# Designing a minibinder against a Toprim domain-containing protein

The target was a Toprim domain-containing protein from unclassified Candidatus Micrarchaeota.

Target sequence: MLSDKLLRKKKEIDKVFHALDSTLVLVEGKRDRAALRDAGVTAPVVLCGGRKAERVAEEAQSLGLPATLLFDWDDEGERKTGEYSELMKADVRLRKKMKRLLGLRTVEELGFRLSELEKKVNENNGKNLHRHGKVPGEGELRDRRHRREA

Starting minibinder: MEEEVFEILEEIYENGNLDEFFEENAEKIDEFFDSEEDLDYTYYEIKKRLINIAEESADEGSEEFREAIRLIAILDQLFNALRRRFRRRRQ

This is the structural model for those sequences.
């Protein structure tokens, strides 16, 4: 039960990252970009910090990719998300999903939150094995075959 | 293979017409790839090179930065179309 929810959460997060890869991602600075790369995101990134939003939005719209806004989830990040949303067509749903799924306050903490989730998944796989794995012996591949998902 | 795809991307960028490109070159591009795995591998390798170019630009407002991102946009459109064609042939 709990491990199934954690596995579904992990799958949903993977879908969010896959969706990010199909967009141009606007972030505040280089540390945010590094956090995305560490998480395996291969989307192109525009750094917005220290630049006039009107200029950044104009440039971003000229590049031919759908855009995603990914600013921190504090008051300043919400303000920037609103500002850029008025200046350009951009997705904000992926940002909302990341907050919901990982409890993020900043983009920089992405790696830490992903590591926490992975740790919880591994711990519950051990408990899940105790619940399901009452059949020790030669048949390990049999049990895995019946539990395999797409 | 990768170099040929880079040349194609640059030609599309200069001429600005992906649809005309497909009418002229679709069969040649399909011949580059034996499997969807080969197609995805080539896509990923080219995208990594373009992202590296964009990030290594001396000025993020530079023409080199913008060109790299626009090439990624063309790459995405091209390979989405190639994936659709490849999947149709296997059905």
């Amino acid at each position: 039960m709990l491990s199934d929810k954690l596995l579904r959460k992990k799958k949903e997060i993977d879908k969010v990252f896959h969706a990010l890869d199909s967009t141009l991602v606007l972030v505040e600075g280089k540390r945010d970009r590094a956090a995305l790369r560490d998480a395996g995101v291969t989307a192109p990134v525009v750094l917005c910090g220290g630049r006039k939003a009107e200029r950044v939005a104009e440039e971003a719209q000229s590049l031919g990719l759908p855009a995603t806004l990914l600013f921190d989830w504090d008051d300043e990040g919400e303000r920037k998300t609103g500002e850029y949303s008025e200046l350009m067509k951009a997705d904000v749903r992926l940002r909302k999903k990341m907050k919901r799924l990982l409890g993020l306050r900043t983009v920089e903490e992405l790696g830490f939150r992903l590591s926490e989730l992975e740790k919880k998944v591994n711990e519950n796989n051990g408990k899940n094995l105790h619940r399901h794995g009452k059949v020790p012996g030669e048949g390990e591949l049999r049990d895995r075959r019946h539990r395999r998902e797409a | 293979m990768e170099e040929e795809v880079f040349e194609i991307l640059e030609e599309i960028y200069e001429n600005g017409n992906l649809d005309e490109f497909f009418e002229e070159n679709a069969e040649k591009i399909d011949e580059f790839f034996d499997s969807e795995e080969d197609l995805d591998y080539t896509y990923y390798e080219i995208k990594k090179r373009l992202i590296n170019i964009a990030e290594e630009s001396a000025d993020e407002g530079s023409e080199e930065f913008r060109e790299a991102i626009r090439l990624i946009a063309i790459l995405d459109q091209l390979f989405n179309a190639l994936r659709r064609r490849f999947r149709r042939r296997r059905q």

All structures and binding changes described here were computed predictions, not measurements.

## Helix 3 and the target's Arg33 and Arg37

In round 1, K47R+E55Y+R66F gave a much lower predicted affinity than the starting design. The binder's Arg47 kept the hydrogen bond that lysine had made to the target's Asp21 backbone. Tyr55 lay against the target's Arg33, Arg37 and Val45 but lacked the glutamate's salt bridge to Arg37, and Phe66 likewise gave up a bridge to the target's Glu59. Losing these charge pairs may have hurt, though no mutation could be blamed individually.

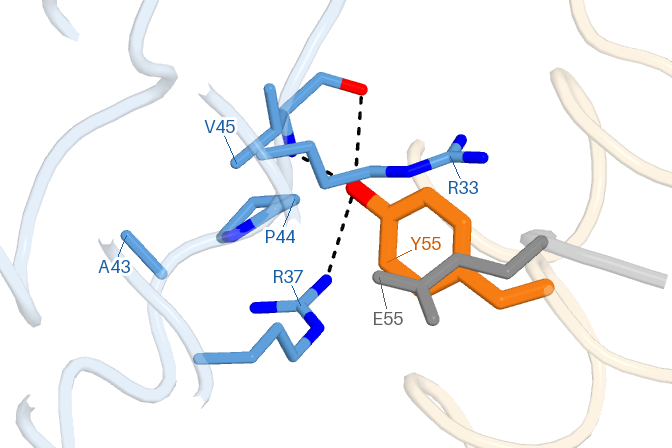
E55Y beside the target's Arg33, Arg37 and Val45, with the old side chain gray, the new one orange and target residues blue. In every panel, a dashed line is a polar contact in that particular model; the text counts only contacts that most of the models share.

Round 2 introduced E55D, and the binder's modelled hold tightened. Aspartate kept the salt bridge to the target's Arg37 and the packing on Arg33, and added a backbone hydrogen bond with Arg33. The binder's Lys47 now also bonded to the target's Thr42 backbone, and its Ile51 reached Ala43 and Pro44, although its Glu60 left the target's Leu47. The shorter acid probably let helix 3 sit closer. This variant became the parent.

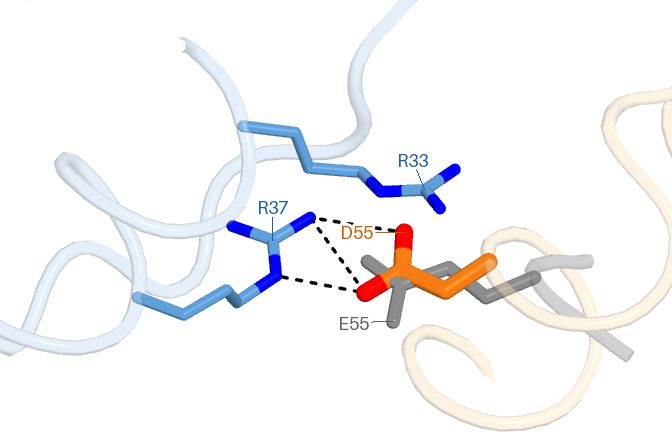
E55D with the target's Arg33 and Arg37.

## Side chains around the target's Pro44

For I69W, in round 3, the predicted change in binding was a large decrease. On the binder's helix 4, Ile69 had nestled among the target's Leu24, Pro44 and Leu63. Tryptophan lay on Ala43 and Pro44 instead, the pose shifted, and the binder's Lys47 lost its backbone hydrogen bonds. The indole was presumably too bulky for this hydrophobic patch.

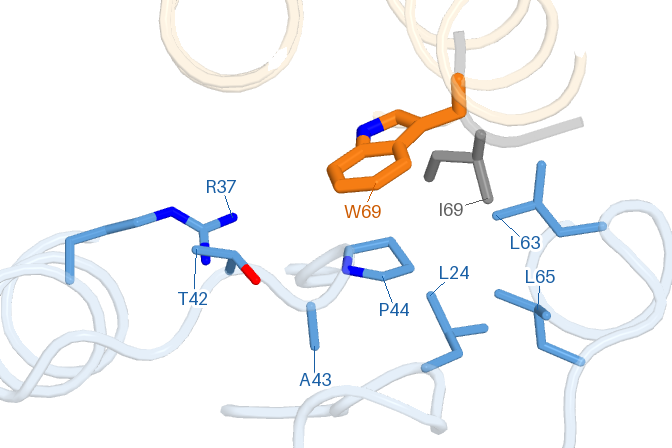
I69W among the target's Leu24, Ala43, Pro44 and Leu63.

With D55H, in round 4, the computed hold loosened greatly. Histidine still touched the target's Arg37, but the salt bridge and the contacts with Arg33 were gone, as was the bond from the binder's Lys47 to the target's Thr42. A mostly neutral ring seemed a poor substitute for a carboxylate facing arginines.

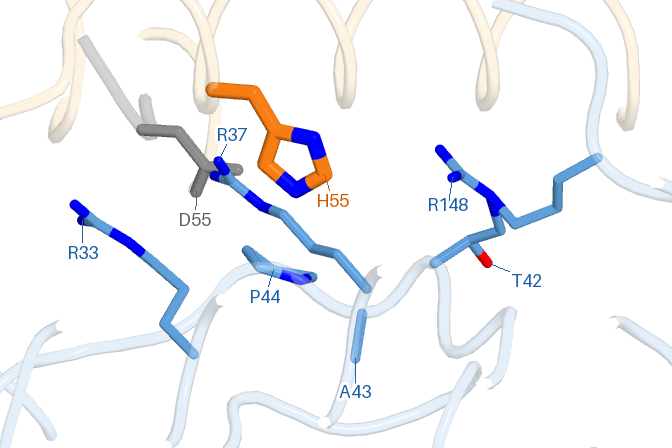
D55H near the target's Arg33 and Arg37.

## The connecting loop and its flanking helices

Round 5's E60I roughly matched the parent in predicted binding. This binder loop residue exchanged packing on the target's Arg51 for Val46, Glu59 and Ala60. New salt bridges joined the binder's Asp55 and Asp59 to the target's Arg33 and Arg51, respectively, but the binder's Lys47 lost its bond to Thr42. Gains and losses may have cancelled, and the mutation was not kept.

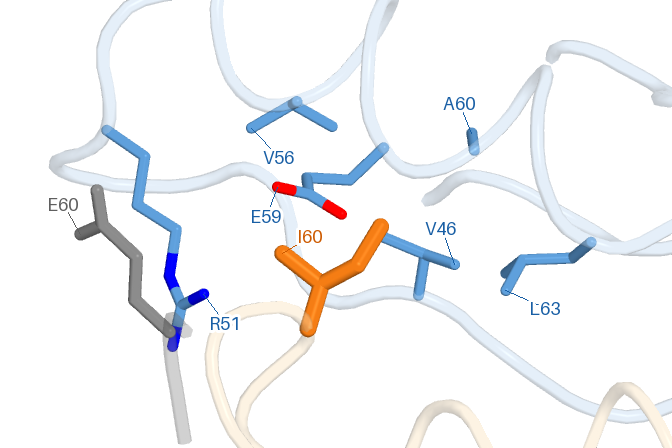
E60I near the target's Val46, Arg51, Glu59 and Ala60, with the old binder laid onto the new pose.

In round 6, Y44M+I51F+D76H had a far lower predicted affinity than the parent. Binder position 44 made no lasting contact either way, and His76 settled onto the target's Leu65, which aspartate had only grazed. Phe51 covered the same Thr42–Pro44 target loop as isoleucine, but the binder's Asp55 lost its hold on Arg33. The larger ring may have propped helix 3 away, although it was not tested alone.

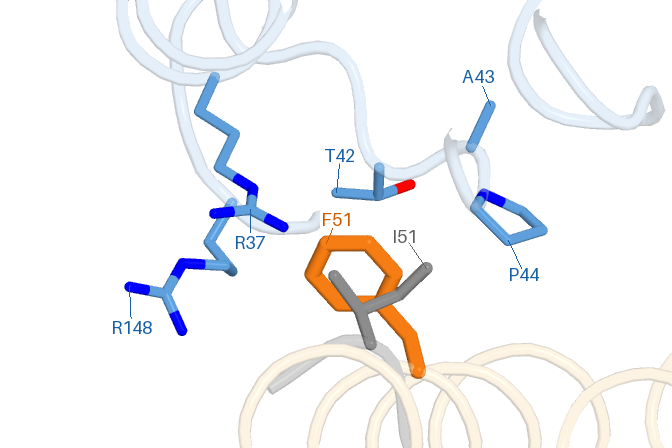
I51F over the target's Thr42, Ala43 and Pro44.

Round 7 brought I51R+E60S+F65K, and the modelled grip loosened. The binder's Arg51 gave up Ala43 and Pro44 and came close to the target's Arg37. Its Lys65 traded the phenyl ring's packing on the target's Val46 for a hydrogen bond to the Val45 backbone, ending up near Arg33, while Ser60 hardly reached the target. Repulsion between positive charges and lost hydrophobic contact were both plausible causes.

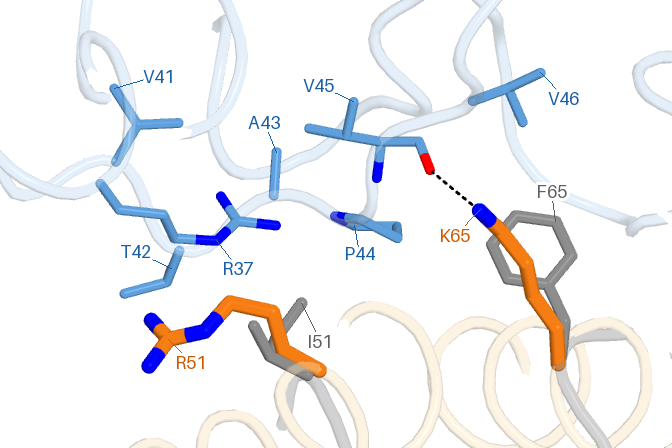
I51R and F65K with the target's Arg37, Thr42, Val45 and Val46.

For K47S+D55E+R66V, in round 8, predicted binding fell steeply. The binder could not be placed reliably, so its new contacts were unknown. In the parent, Lys47 had bonded to the target's Asp21 and Thr42, Asp55 had engaged Arg33 and Arg37, and Arg66 had paired with Glu59. Disturbing all these anchors together may have been too much.

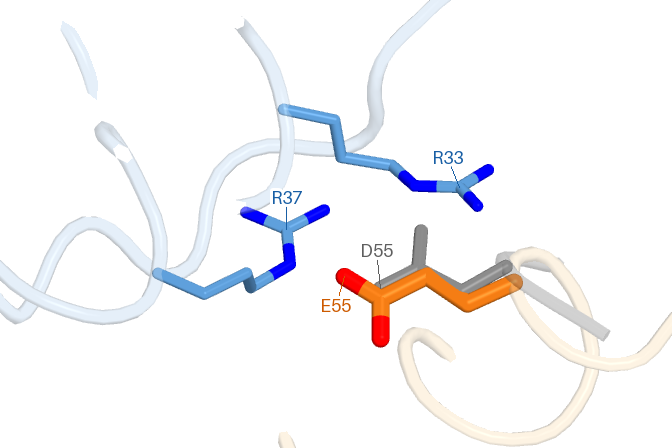
D55E by the target's Arg33 and Arg37, with the variant laid onto the earlier design's pose.

Round 9's D55E+E60D+R70Q underperformed the parent in the prediction. The binder's Asp60 gained a salt bridge to the target's Arg51 and a hydrogen bond to its Leu47 backbone, while Gln70 kept the bond to the target's Ser62 backbone but lost that to its side chain. Glu55 still paired with Arg37, yet the helix 3 contacts gained in round 2 disappeared. That fitted a preference for the shorter acid, though the other mutations could have contributed.

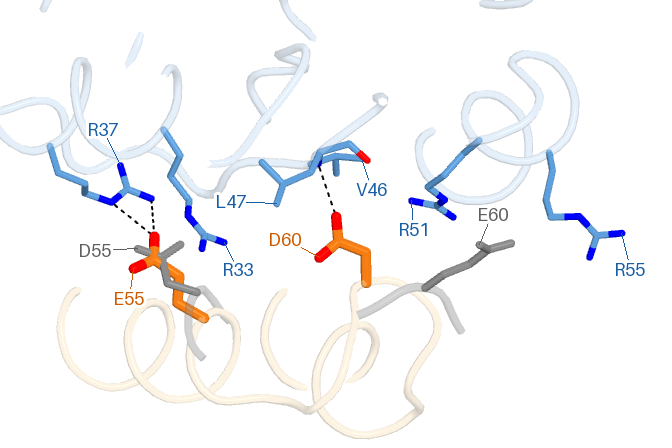
D55E and E60D with the target's Arg33, Arg37, Leu47 and Arg51.

## Helix 1 and the rim near the target's Leu65

In round 10, V5I left the predicted affinity about the same. Neither valine nor isoleucine at this spot on the binder's helix 1 made persistent contact with the target, so the extra carbon probably had nothing to offer the interface. The parent stayed in place.

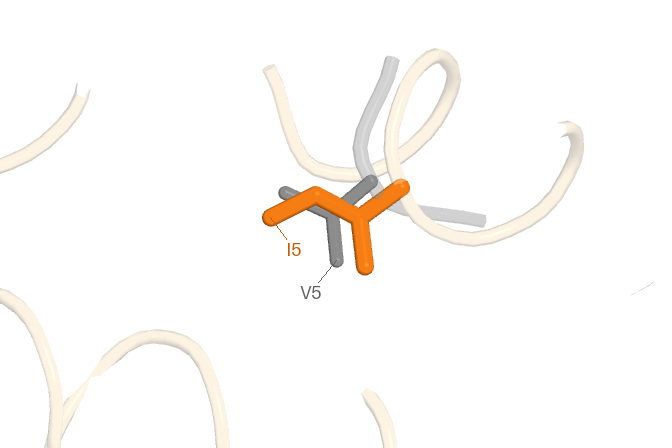
V5I, with no target residue close enough to be drawn.

With D76F, in round 11, the modelled hold was essentially unchanged. The binder's Asp76 had only brushed the target's Leu65, and phenylalanine rested on the target's Ser22 instead. A small polar residue at the rim probably offered the ring little hydrophobic surface, and the mutation was not carried forward.

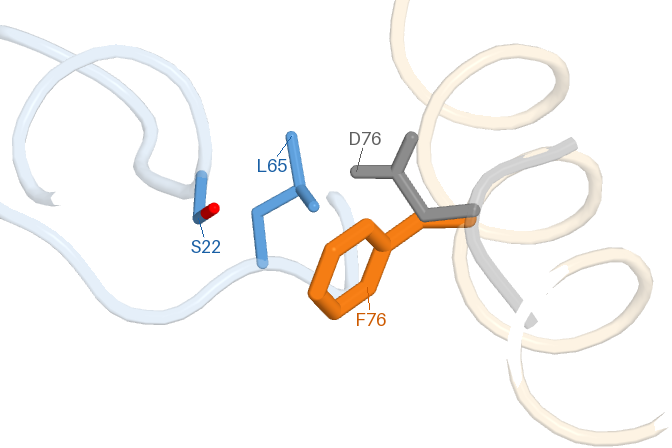
D76F near the target's Ser22 and Leu65.

## Helix 4 and the target's Leu63

For G61P+R66F+I69V, in round 12, predicted binding increased. The pose shifted, and the binder's Pro61 packed on the target's Arg51, where glycine had merely skimmed Glu59. Phe66 lay on the target's Glu59 and Leu63 without the former salt bridge, and Val69 kept Pro44 and Leu63 while releasing Leu24.

Proline may have stiffened the loop, and the smaller valine may have helped the new ring settle, but none of the mutations was isolated. Since R66F had also appeared in round 1, its worth seemed to depend on its company. This variant became the parent.

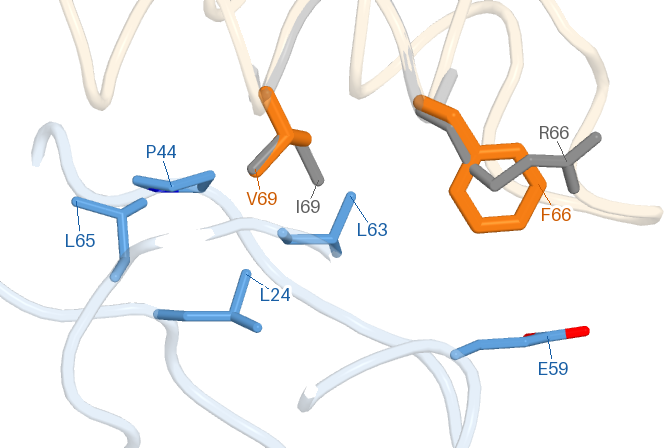
I69V and R66F with the target's Leu24, Pro44, Glu59 and Leu63.

With A73G, in round 13, the computed hold barely changed. The binder's Ala73 had packed on the target's Gly64 and Leu65, whereas glycine scarcely reached Leu65. The pose shifted and the binder's Lys47 gained packing on the target's Thr42, perhaps compensating for the missing methyl. Alanine was retained.

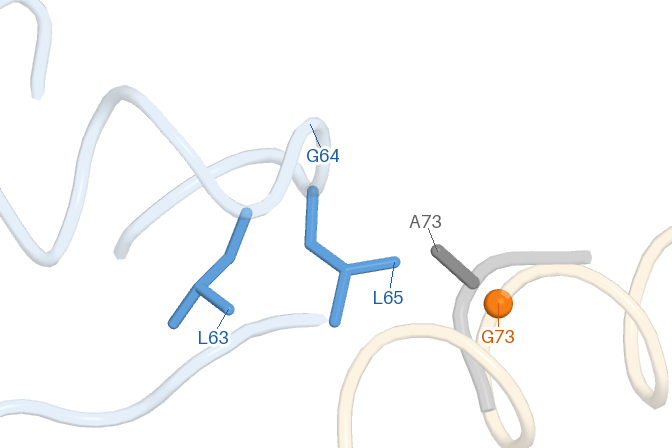
A73G beside the target's Leu63, Gly64 and Leu65.

## Polar contacts with the target's backbone

Round 14's K47Y+F65Y+F66M fell far behind the parent in predicted binding. In a shifted pose, the binder's Tyr47 bonded to and packed on the target's Thr42 but lost the Asp21 backbone. Tyr65 exchanged packing on the target's Val46 for a hydrogen bond to the Val45 backbone, much as lysine had in round 7, while Met66 kept phenylalanine's partners. The lost Asp21 bond and Val46 packing were reasonable suspects, but their effects could not be separated.

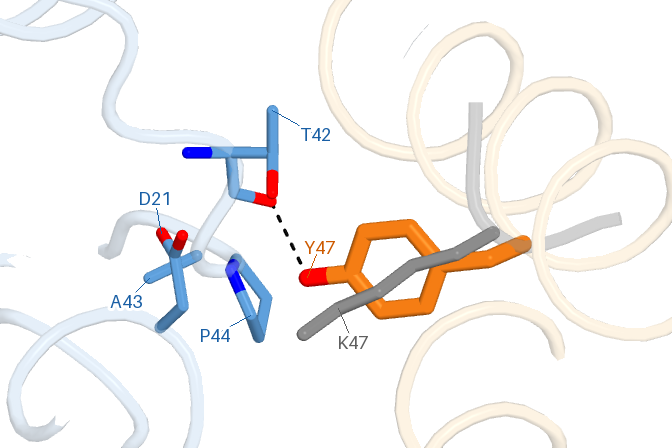
K47Y with the target's Asp21 and Thr42.

## Helix 2

In round 15, I29V showed much the same predicted affinity as the parent. Neither residue at this position on the binder's helix 2 had any sustained contact with the target. The pose moved, for reasons the contacts did not explain, and the mutation was not kept.

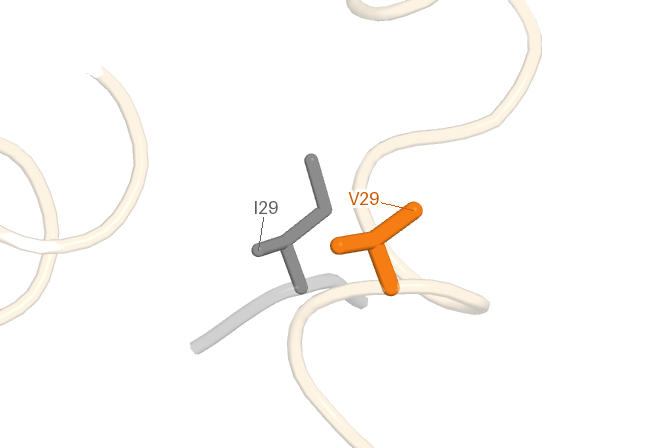
I29V, with no target residue near enough to be shown.

## The whole interface

The best design came from round 12 and carried E55D+G61P+R66F+I69V. It was predicted to bind better than the starting design, through a confidently modelled interface.

Final minibinder: MEEEVFEILEEIYENGNLDEFFEENAEKIDEFFDSEEDLDYTYYEIKKRLINIADESADEPSEEFFEAVRLIAILDQLFNALRRRFRRRRQ

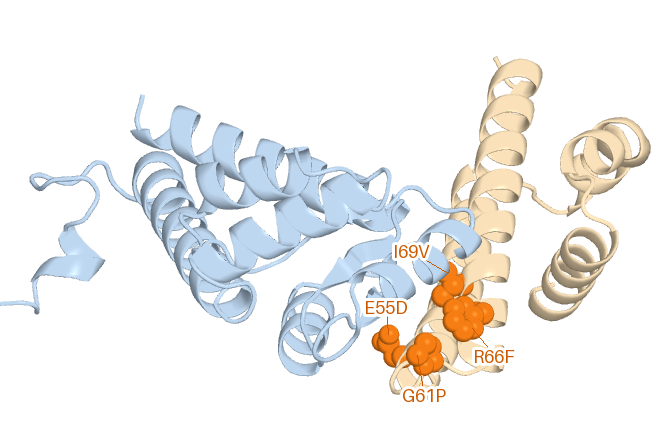
The final complex, with the target pale blue, the binder pale orange and side chains that differ from the start as orange spheres.

On the binder's helix 3, the predictions favored a short acid at position 55, facing the target's Arg33 and Arg37. This was the clearest preference, since aspartate beat both glutamate and histidine in single mutations. They also favored keeping Lys47, bonded to the target's Asp21 and Thr42 backbone, and Ile51 on the Thr42–Pro44 loop, though these were only changed in combinations. In the binder's own loop, Pro61 rested on the target's Arg51 and Asp59 paired with the target's Lys30.

On helix 4, the predictions favored a mainly hydrophobic face: Phe65 on the target's Val46, Phe66 on its Glu59 and Leu63, and a compact branched residue at 69, alongside Ile72, on its Pro44. The binder's Arg70 added hydrogen bonds to the target's Ser62, while the substitutions tried singly at binder positions 5, 29, 60, 73 and 76 made little difference.

The predictions argued against tryptophan at binder position 69 and against losing the acid at 55. More tentatively, they disfavored bulk at 51, polar groups at 65, and positive charge near the target's Arg33 and Arg37.